# A nanobody at a tryptophan-centred site on a plant cystatin

A helical tryptophan dominates this site on the target, a cystatin domain-containing protein from Cephalotus follicularis. The binder is a 122-residue nanobody, and a script chooses its mutations. Every verdict on binding comes from a predicted interface, so structures and outcomes alike are computed, not measured.

Target sequence: MDKEATVGLLWLENRSPSPSSTSSYEYEEDISKSDDEYMELYNKQVEESDGFDVDLFPDFHFGYVGGIHPMVRLLEDKELLTKVEECAATALDKYNKDNETDLVLVKVLKANSSVVSGIDYYITFEVKDANGGADAETRVFQAEVWRTISEGDEVILCRPKKQ

Starting nanobody: DVQLVESGGGSVQAGGSLRLSCAASGRTYLIISMAWFRQAPGKEREFVVAILRYSGITSYADSVKGRFTISVDNAKDTVYLQMNSLKPEDTAVYYCAAKAISPGTGEETEYWGLGTQVTVSS

In silico complex, binder last:
Amino acid sequence: MDKEATVGLLWLENRSPSPSSTSSYEYEEDISKSDDEYMELYNKQVEESDGFDVDLFPDFHFGYVGGIHPMVRLLEDKELLTKVEECAATALDKYNKDNETDLVLVKVLKANSSVVSGIDYYITFEVKDANGGADAETRVFQAEVWRTISEGDEVILCRPKKQ
Amino acid sequence: DVQLVESGGGSVQAGGSLRLSCAASGRTYLIISMAWFRQAPGKEREFVVAILRYSGITSYADSVKGRFTISVDNAKDTVYLQMNSLKPEDTAVYYCAAKAISPGTGEETEYWGLGTQVTVSS
Repeated sequence: MDKEATVGLLWLENRSPSPSSTSSYEYEEDISKSDDEYMELYNKQVEESDGFDVDLFPDFHFGYVGGIHPMVRLLEDKELLTKVEECAATALDKYNKDNETDLVLVKVLKANSSVVSGIDYYITFEVKDANGGADAETRVFQAEVWRTISEGDEVILCRPKKQ
Repeated sequence: DVQLVESGGGSVQAGGSLRLSCAASGRTYLIISMAWFRQAPGKEREFVVAILRYSGITSYADSVKGRFTISVDNAKDTVYLQMNSLKPEDTAVYYCAAKAISPGTGEETEYWGLGTQVTVSS
């Protein structure tokens, strides 16, 4: 019902029309939402998406407090991307064994992380049937993988992304 | 330190289609949401659509639901507005906007493009 509430909350306030509003400029949102309102939206996103679809919210301290947060530069950081790809591949291997499938990782689309004893990754990635060849359609999968301090990987879940 | 450049505007007959683009540059990783607004002559600027960068959640103004679609190409830091079944009432300057979080403080900052004209004739 209110999956669009966050967009409305971020962009609700309109300014009166004026000559200054027709140019490129910085505009501060001084009547920003309180920390409590952003925390509520965060908790709702986590609950509704099982942690896979979470935004960064205004107020840096809220986003830093050890919750689940987007890995904003994942696709630009080769070392980090490789680690996340390894976790996704591990989860997909388990899925294949459990479901008697032969899916292969195509690419990581995005990931969220949380610092625990190690790092808990929430990975969204594309797969395809290994037997489908180059023309096989890709599917989107989600996996939660906990990489422990000793760098062992524990697959918490791996599943097709719901519509 | 974020710049937005719109393109794709033009003239089209009613019932036609246009695709607007908004290319972001600079410290684009700070952006948390992007939006389109429009302003017709003599009217206040109005919200058209926005998208949340990481969840992908969108919200459309009632007047454009079913006709307009926002999408994003994260590799190019570009958002698109596909406008179908255009009406004369859609005639306006269309502005791309981005909401970003300032590093270190968490404060919101808005960035705006210069706009691109869309004209829909009967």

Numbering is sequential along each chain, without an antibody scheme. The tryptophan is target Trp11, surrounded by binder Ser33, Ala35, Phe37, Phe47, Ala50, Ala97, Lys99 and Glu110. CDR2 hydrogen-bonds to target Asp55, while CDR1 and CDR3 share target Leu56 and Pro58.

## CDR1 beside target Arg73

The first candidate combines Tyr29 to Arg, Ile57 to Val and Tyr111 to Phe, and its predicted binding is judged worse than that of the start. Originally, binder Tyr29 rests against target Arg73 and Ile57 against target Lys3, while Tyr111 has no steady partner. The candidate cannot be placed with confidence, and no single mutation can be blamed.

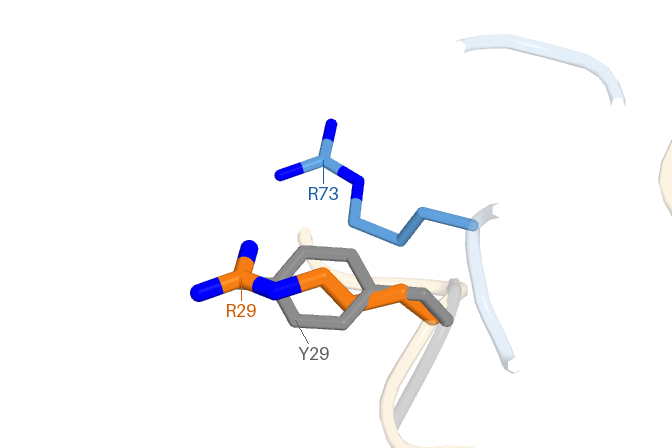
Tyr29 to Arg, overlaid on the earlier pose, with the old side chain gray, the new one orange and target Arg73 blue. Throughout, dashed lines are the polar contacts of just the one model drawn; the text follows the consensus of the predictions, so the two can differ.

For Tyr29 to Phe alone, the computed binding call is a loss. The ring that lay against target Arg73 loses only its hydroxyl, yet no reliable pose emerges. The polar tip may matter, although the starting contacts do not show why.

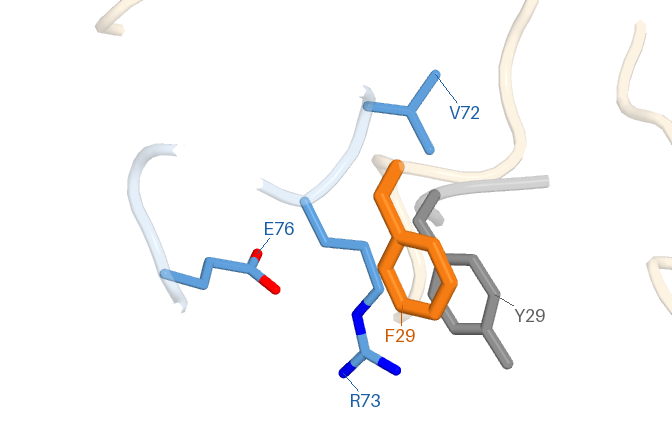
Tyr29 to Phe, with target Val72, Arg73 and Glu76.

## The loops around target Trp11 and Asp55

With Lys99 to Leu, the prediction is that the nanobody binds the target worse. This CDR3 lysine lies along target Leu10 and Trp11 and hydrogen-bonds to the Leu10 backbone. Leucine offers hydrocarbon but no side-chain donor, which plausibly explains why the complex becomes uncertain.

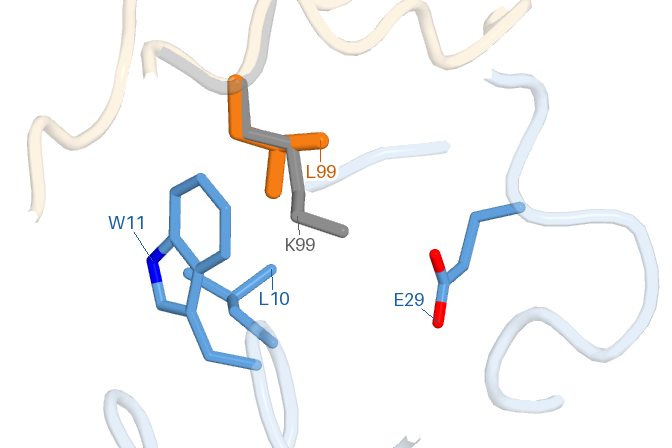
Lys99 to Leu, overlaid on the earlier pose, with target Leu10, Trp11 and Glu29.

By the model's reckoning, Ile32 to Leu, Ile57 to Met and Lys99 to Thr make a weaker binder than the running best. Binder Ile32 normally covers target Leu56 and Pro58, and Ile57 meets target Lys3. Threonine is probably too short to reproduce the lysine's hydrogen bond, but there is no dependable pose to check, and either isoleucine mutation could contribute.

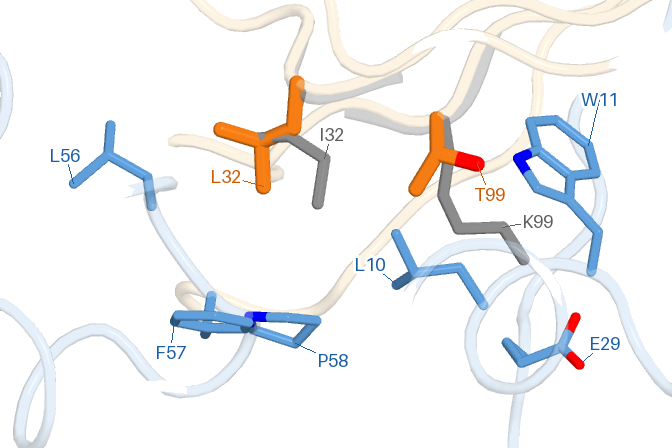
Lys99 to Thr and Ile32 to Leu, overlaid on the earlier pose, with target Leu10, Trp11, Leu56 and Pro58.

The candidate with Leu52 to Ile, Tyr54 to Thr and Tyr111 to Arg behaves in the model as a compromised binder. In the running best, Leu52 touches target Val7 and Asp55, while Tyr54 lies against target Pro70 and Val72 and makes backbone hydrogen bonds with target Asp55 and Lys110. Threonine would cover less surface than the ring, one possible reason the docking is unresolved.

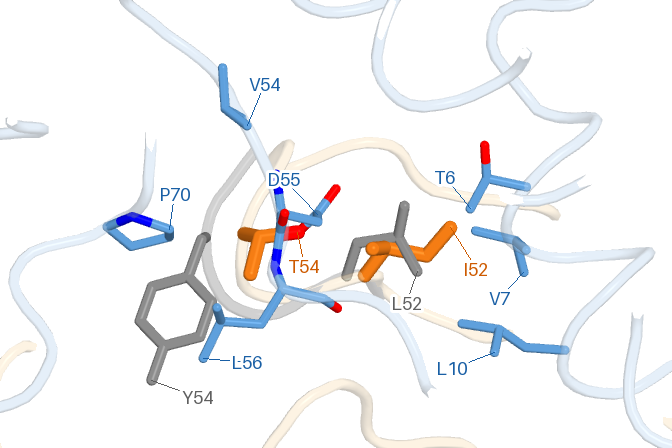
Tyr54 to Thr and Leu52 to Ile, overlaid on the earlier pose, with target Val7, Asp55 and Pro70.

## CDR3 between target Tyr27 and Pro58

Set against the running best, Tyr29 to Glu, Glu108 to His and Glu110 to Met give worse predicted binding. Binder Glu108 originally leans on target Pro58, and Glu110 on target Trp11 and Tyr27. A new glutamate might seem to suit target Arg73, but no trustworthy pose supports that pairing.

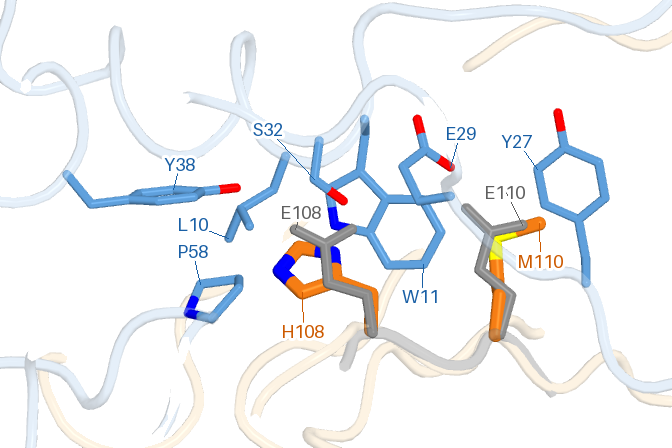
Glu108 to His and Glu110 to Met, overlaid on the earlier pose, with target Trp11, Tyr27 and Pro58.

The computed call for Glu110 to Asp is a loss. Aspartate keeps the charge but is a methylene shorter, and the binder's placement becomes doubtful. The likely inference is that length helps this position reach target Trp11 and Tyr27.

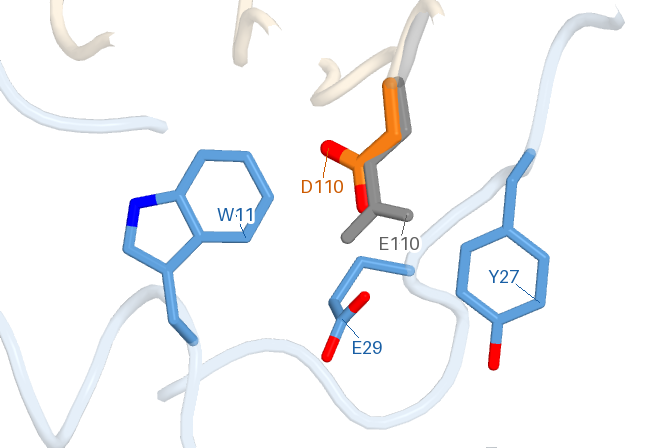
Glu110 to Asp, overlaid on the earlier pose, with target Trp11, Tyr27 and Glu29.

Take Tyr29 to Phe, Lys99 to Pro and Glu110 to Ile together, and the nanobody is expected to bind worse. The first mutation is already unfavorable alone, and the others replace residues lying against target Trp11. Proline also removes the lysine's amine and constrains the backbone. With no settled pose, these effects cannot be separated.

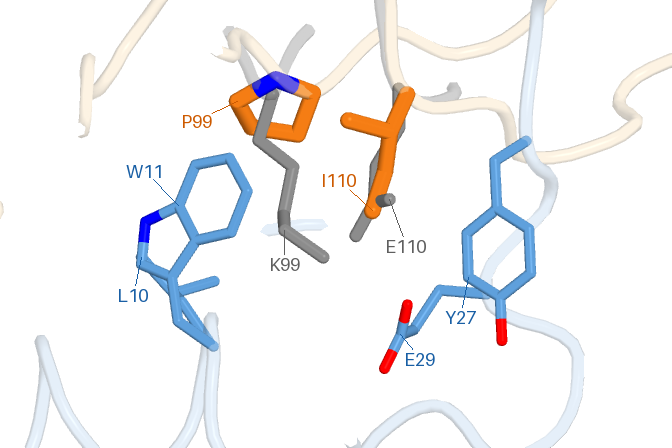
Glu110 to Ile and Lys99 to Pro, overlaid on the earlier pose, with target Leu10, Trp11 and Tyr27.

The model rates the candidate carrying Ile32 to Tyr, Gly104 to Leu and Glu110 to Asp a weaker binder. Tyrosine may crowd the space beside target Leu56 and Pro58, whereas binder Gly104 has no lasting contact to lose. The new arrangement is uncertain, and the aspartate alone could account for the decline.

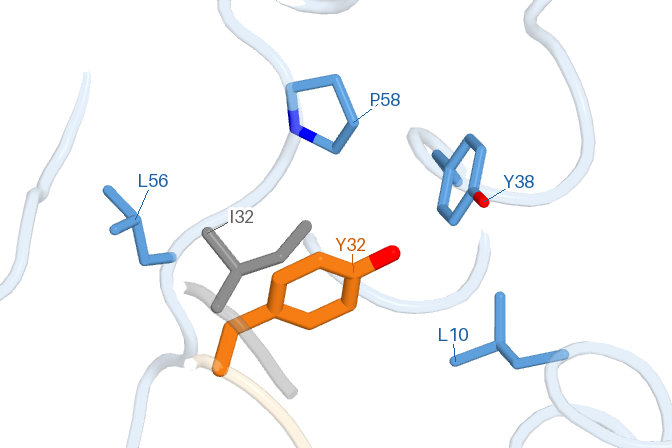
Ile32 to Tyr, with target Leu10, Tyr38, Leu56 and Pro58.

Thr109 to Gly behaves as a greatly improved binder in the prediction and becomes the running best. Neither residue contacts the target steadily, but the pose shifts. Binder Phe47 moves from target Trp11 to Val7, and binder Lys65 gains a salt bridge with target Glu4. Binder Tyr29 leaves target Arg73, and Ala50 leaves target Trp11. The benefit seems indirect, perhaps because glycine permits a CDR3 conformation that branched threonine resists.

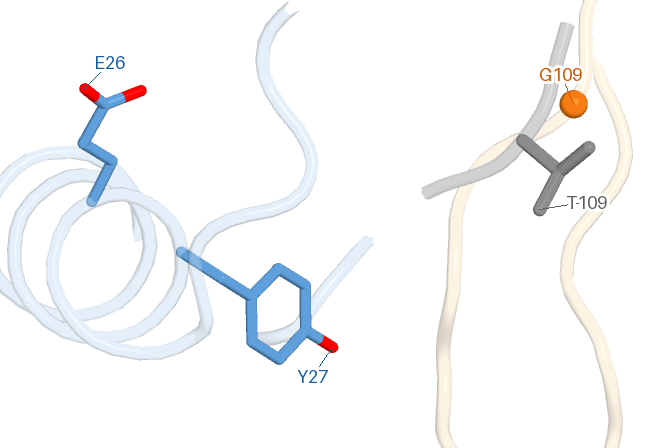
Thr109 to Gly, with target Glu26 and Tyr27.

Ile101 to Leu is compared with this Gly109 design, and its predicted binding is judged far worse. The isoleucine sits against target Leu56 and Pro58, while its isomer yields no credible pose. Since size and hydrophobicity hardly change, branching presumably matters in this version of the loop.

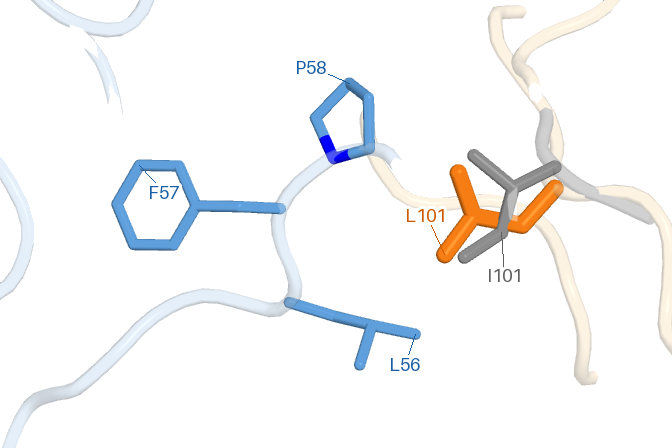
Ile101 to Leu, with target Leu56, Phe57 and Pro58.

## CDR2 along target Val7 and Asp55

For Ser33 to Gly, Ala50 to Leu and Ser55 to Ala, the computed call is a heavy loss. Binder Ser33 hydrogen-bonds to target Trp11 and Ser55 to target Asp55, while Ala50 now touches target Val7. Removing the hydroxyls and adding bulk could each hurt, and the model cannot position this candidate reliably.

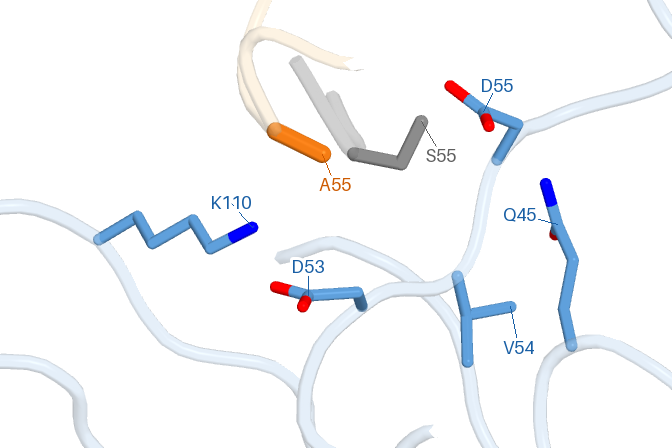
Ser55 to Ala, overlaid on the earlier pose, with target Asp53, Asp55 and Lys110.

Change Ile57 to Glu, and the nanobody is predicted to bind worse. Isoleucine rests on target Lys3, whereas glutamate only grazes target Thr6, Val7, Leu41, Lys44 and Gln45. Binder Lys99 gains packing against target Leu10, but Phe47 loses target Val7, Leu52 loses target Thr6, and Gly106 loses its backbone hydrogen bond with target Asp59. A charge without a salt bridge appears a poor exchange for nonpolar contact.

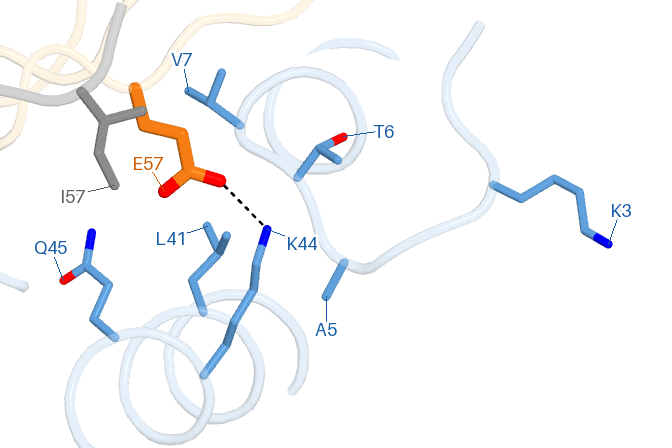
Ile57 to Glu, with target Lys3, Thr6, Val7, Leu41, Lys44 and Gln45.

By the model's reckoning, Leu52 to Phe, Glu108 to Met and Tyr111 to Val make a stronger binder, and all are carried forward. Phe52 keeps the leucine's contacts with target Thr6, Val7 and Asp55, and its larger ring also reaches nonpolar Leu10 and Phe57. Met108 retains target Pro58, adds Tyr38 and pairs its backbone with that of target Asp30. Val111 lies against target Tyr25, Glu26 and Tyr27, where the tyrosine had no stable contact.

The pose shifts too, bringing binder Val2 and Tyr29 onto target Tyr27, while Lys99 loses its hydrogen bond to target Leu10. Broader packing probably explains the gain, though no mutation is isolated.

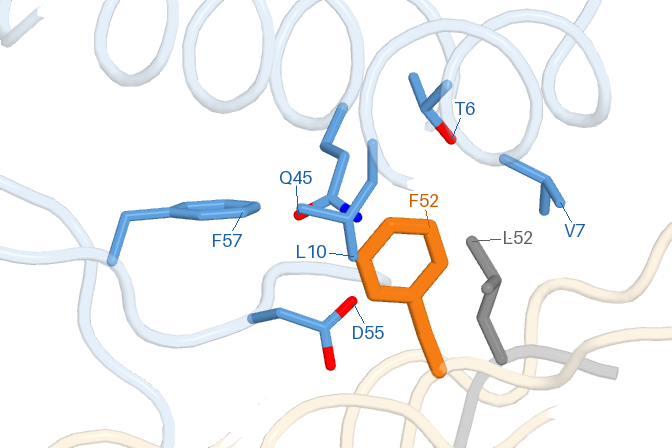
Leu52 to Phe, with target Thr6, Val7, Leu10, Asp55 and Phe57.

## CDR1 and CDR3 at the target's acidic loop

Ala98 to Tyr, Ile101 to Val and Val111 to Tyr produce a severely compromised binder in the model. Position 98 only brushes target Trp11 with either side chain. Position 101 trades target Phe57 for Pro58, and the restored Tyr111 gives up the Tyr25 to Tyr27 stretch of the target. Binder Val2 and Tyr29 also release Tyr27, so disengagement from that loop is a plausible cause.

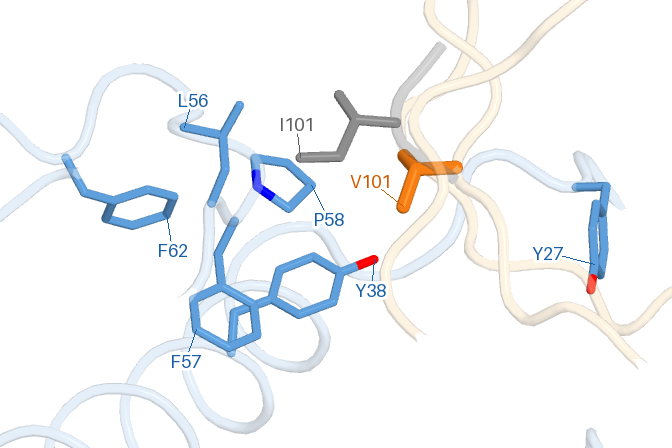
Ile101 to Val, with target Tyr27, Leu56, Phe57 and Pro58.

Weighed against the running best, Tyr29 to Gln, Ser33 to Asp and Thr58 to Ile give far worse predicted binding. Beforehand, binder Tyr29 meets target Tyr27, Ser33 hydrogen-bonds to target Trp11, and Thr58 skims target Glu4 and Val7. No convincing pose remains. Burying a carboxylate beside the indole could be costly, but it is only one suspect.

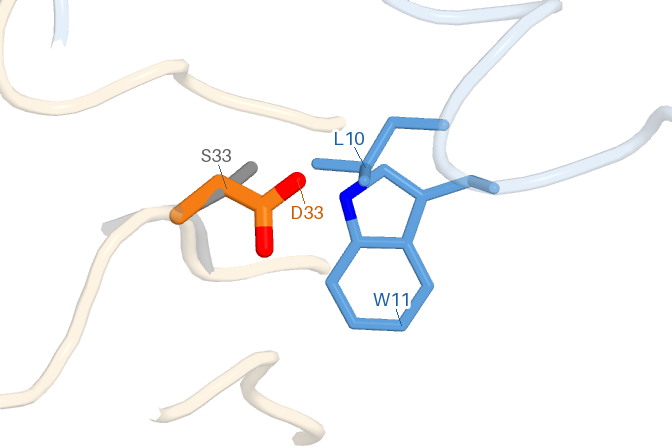
Ser33 to Asp, overlaid on the earlier pose, with target Leu10 and Trp11.

For Ala98 to Val, Ile101 to Leu and Glu110 to Lys, the computed call is a gain, and all are kept. Binder Glu110 forms a salt bridge with target Arg15 but sits near the like charge of Asp30. The lysine instead bridges to target Glu13 and lies against Asp30, preserving the backbone pairing with Glu28. Leu101 extends from target Phe57 to Pro58 and Phe60, Val98 still scarcely meets Trp11, and binder Lys99 recovers its hydrogen bond to target Leu10.

A positive charge should suit this acidic surface, but the credit belongs to the combination. Leu101 is strongly unfavorable alone in the earlier design, so its effect seems to depend on its neighbors and the pose.

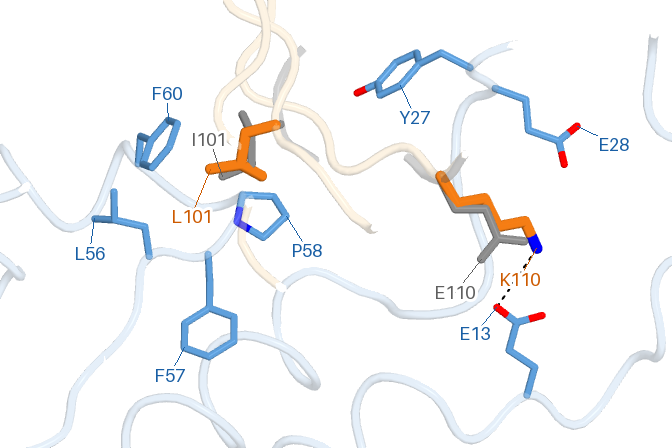
Glu110 to Lys and Ile101 to Leu, with target Glu13, Glu28, Phe57, Pro58 and Phe60.

## The whole interface

That candidate is the overall best, with a confidently modelled interface and far better predicted binding than the start. It carries Phe52, Val98, Leu101, Met108, Gly109, Lys110 and Val111.

Final nanobody: DVQLVESGGGSVQAGGSLRLSCAASGRTYLIISMAWFRQAPGKEREFVVAIFRYSGITSYADSVKGRFTISVDNAKDTVYLQMNSLKPEDTAVYYCAVKALSPGTGEMGKVWGLGTQVTVSS

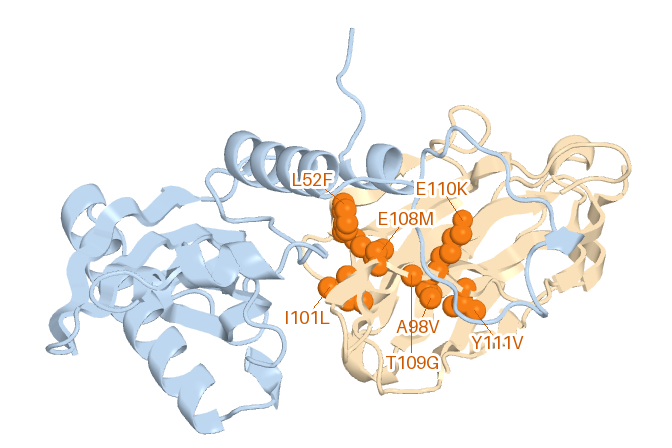
The final complex, with the target pale blue, the binder pale orange and side chains that differ from the start as orange spheres.

The predictions favor enclosing target Trp11 with small residues at binder positions 35, 50 and 97, aromatic rings at 37 and 47, and a hydrogen-bonding serine at 33. Beside it, they favor binder Lys99, which reaches the backbone of target Leu10 and ends up bridging to Glu13 and Asp30. In CDR2, the preferred design has an aromatic at 52 against target Leu10 and Phe57, Tyr54 over target Pro70 and Val72, a hydroxyl at 55 for target Asp55, and isoleucine at 57.

In CDR3, glycine at 109 is the only predicted gain traced to a single mutation. Nonpolar side chains at 101 and 108 around target Pro58, valine at 111 against target Tyr27, and lysine at 110 among the target's acids are favored as parts of combinations. The predictions argue against replacing binder Tyr29 or Lys99, shortening 110 to aspartate, placing glutamate at 57, or assuming that a conservative mutation is harmless.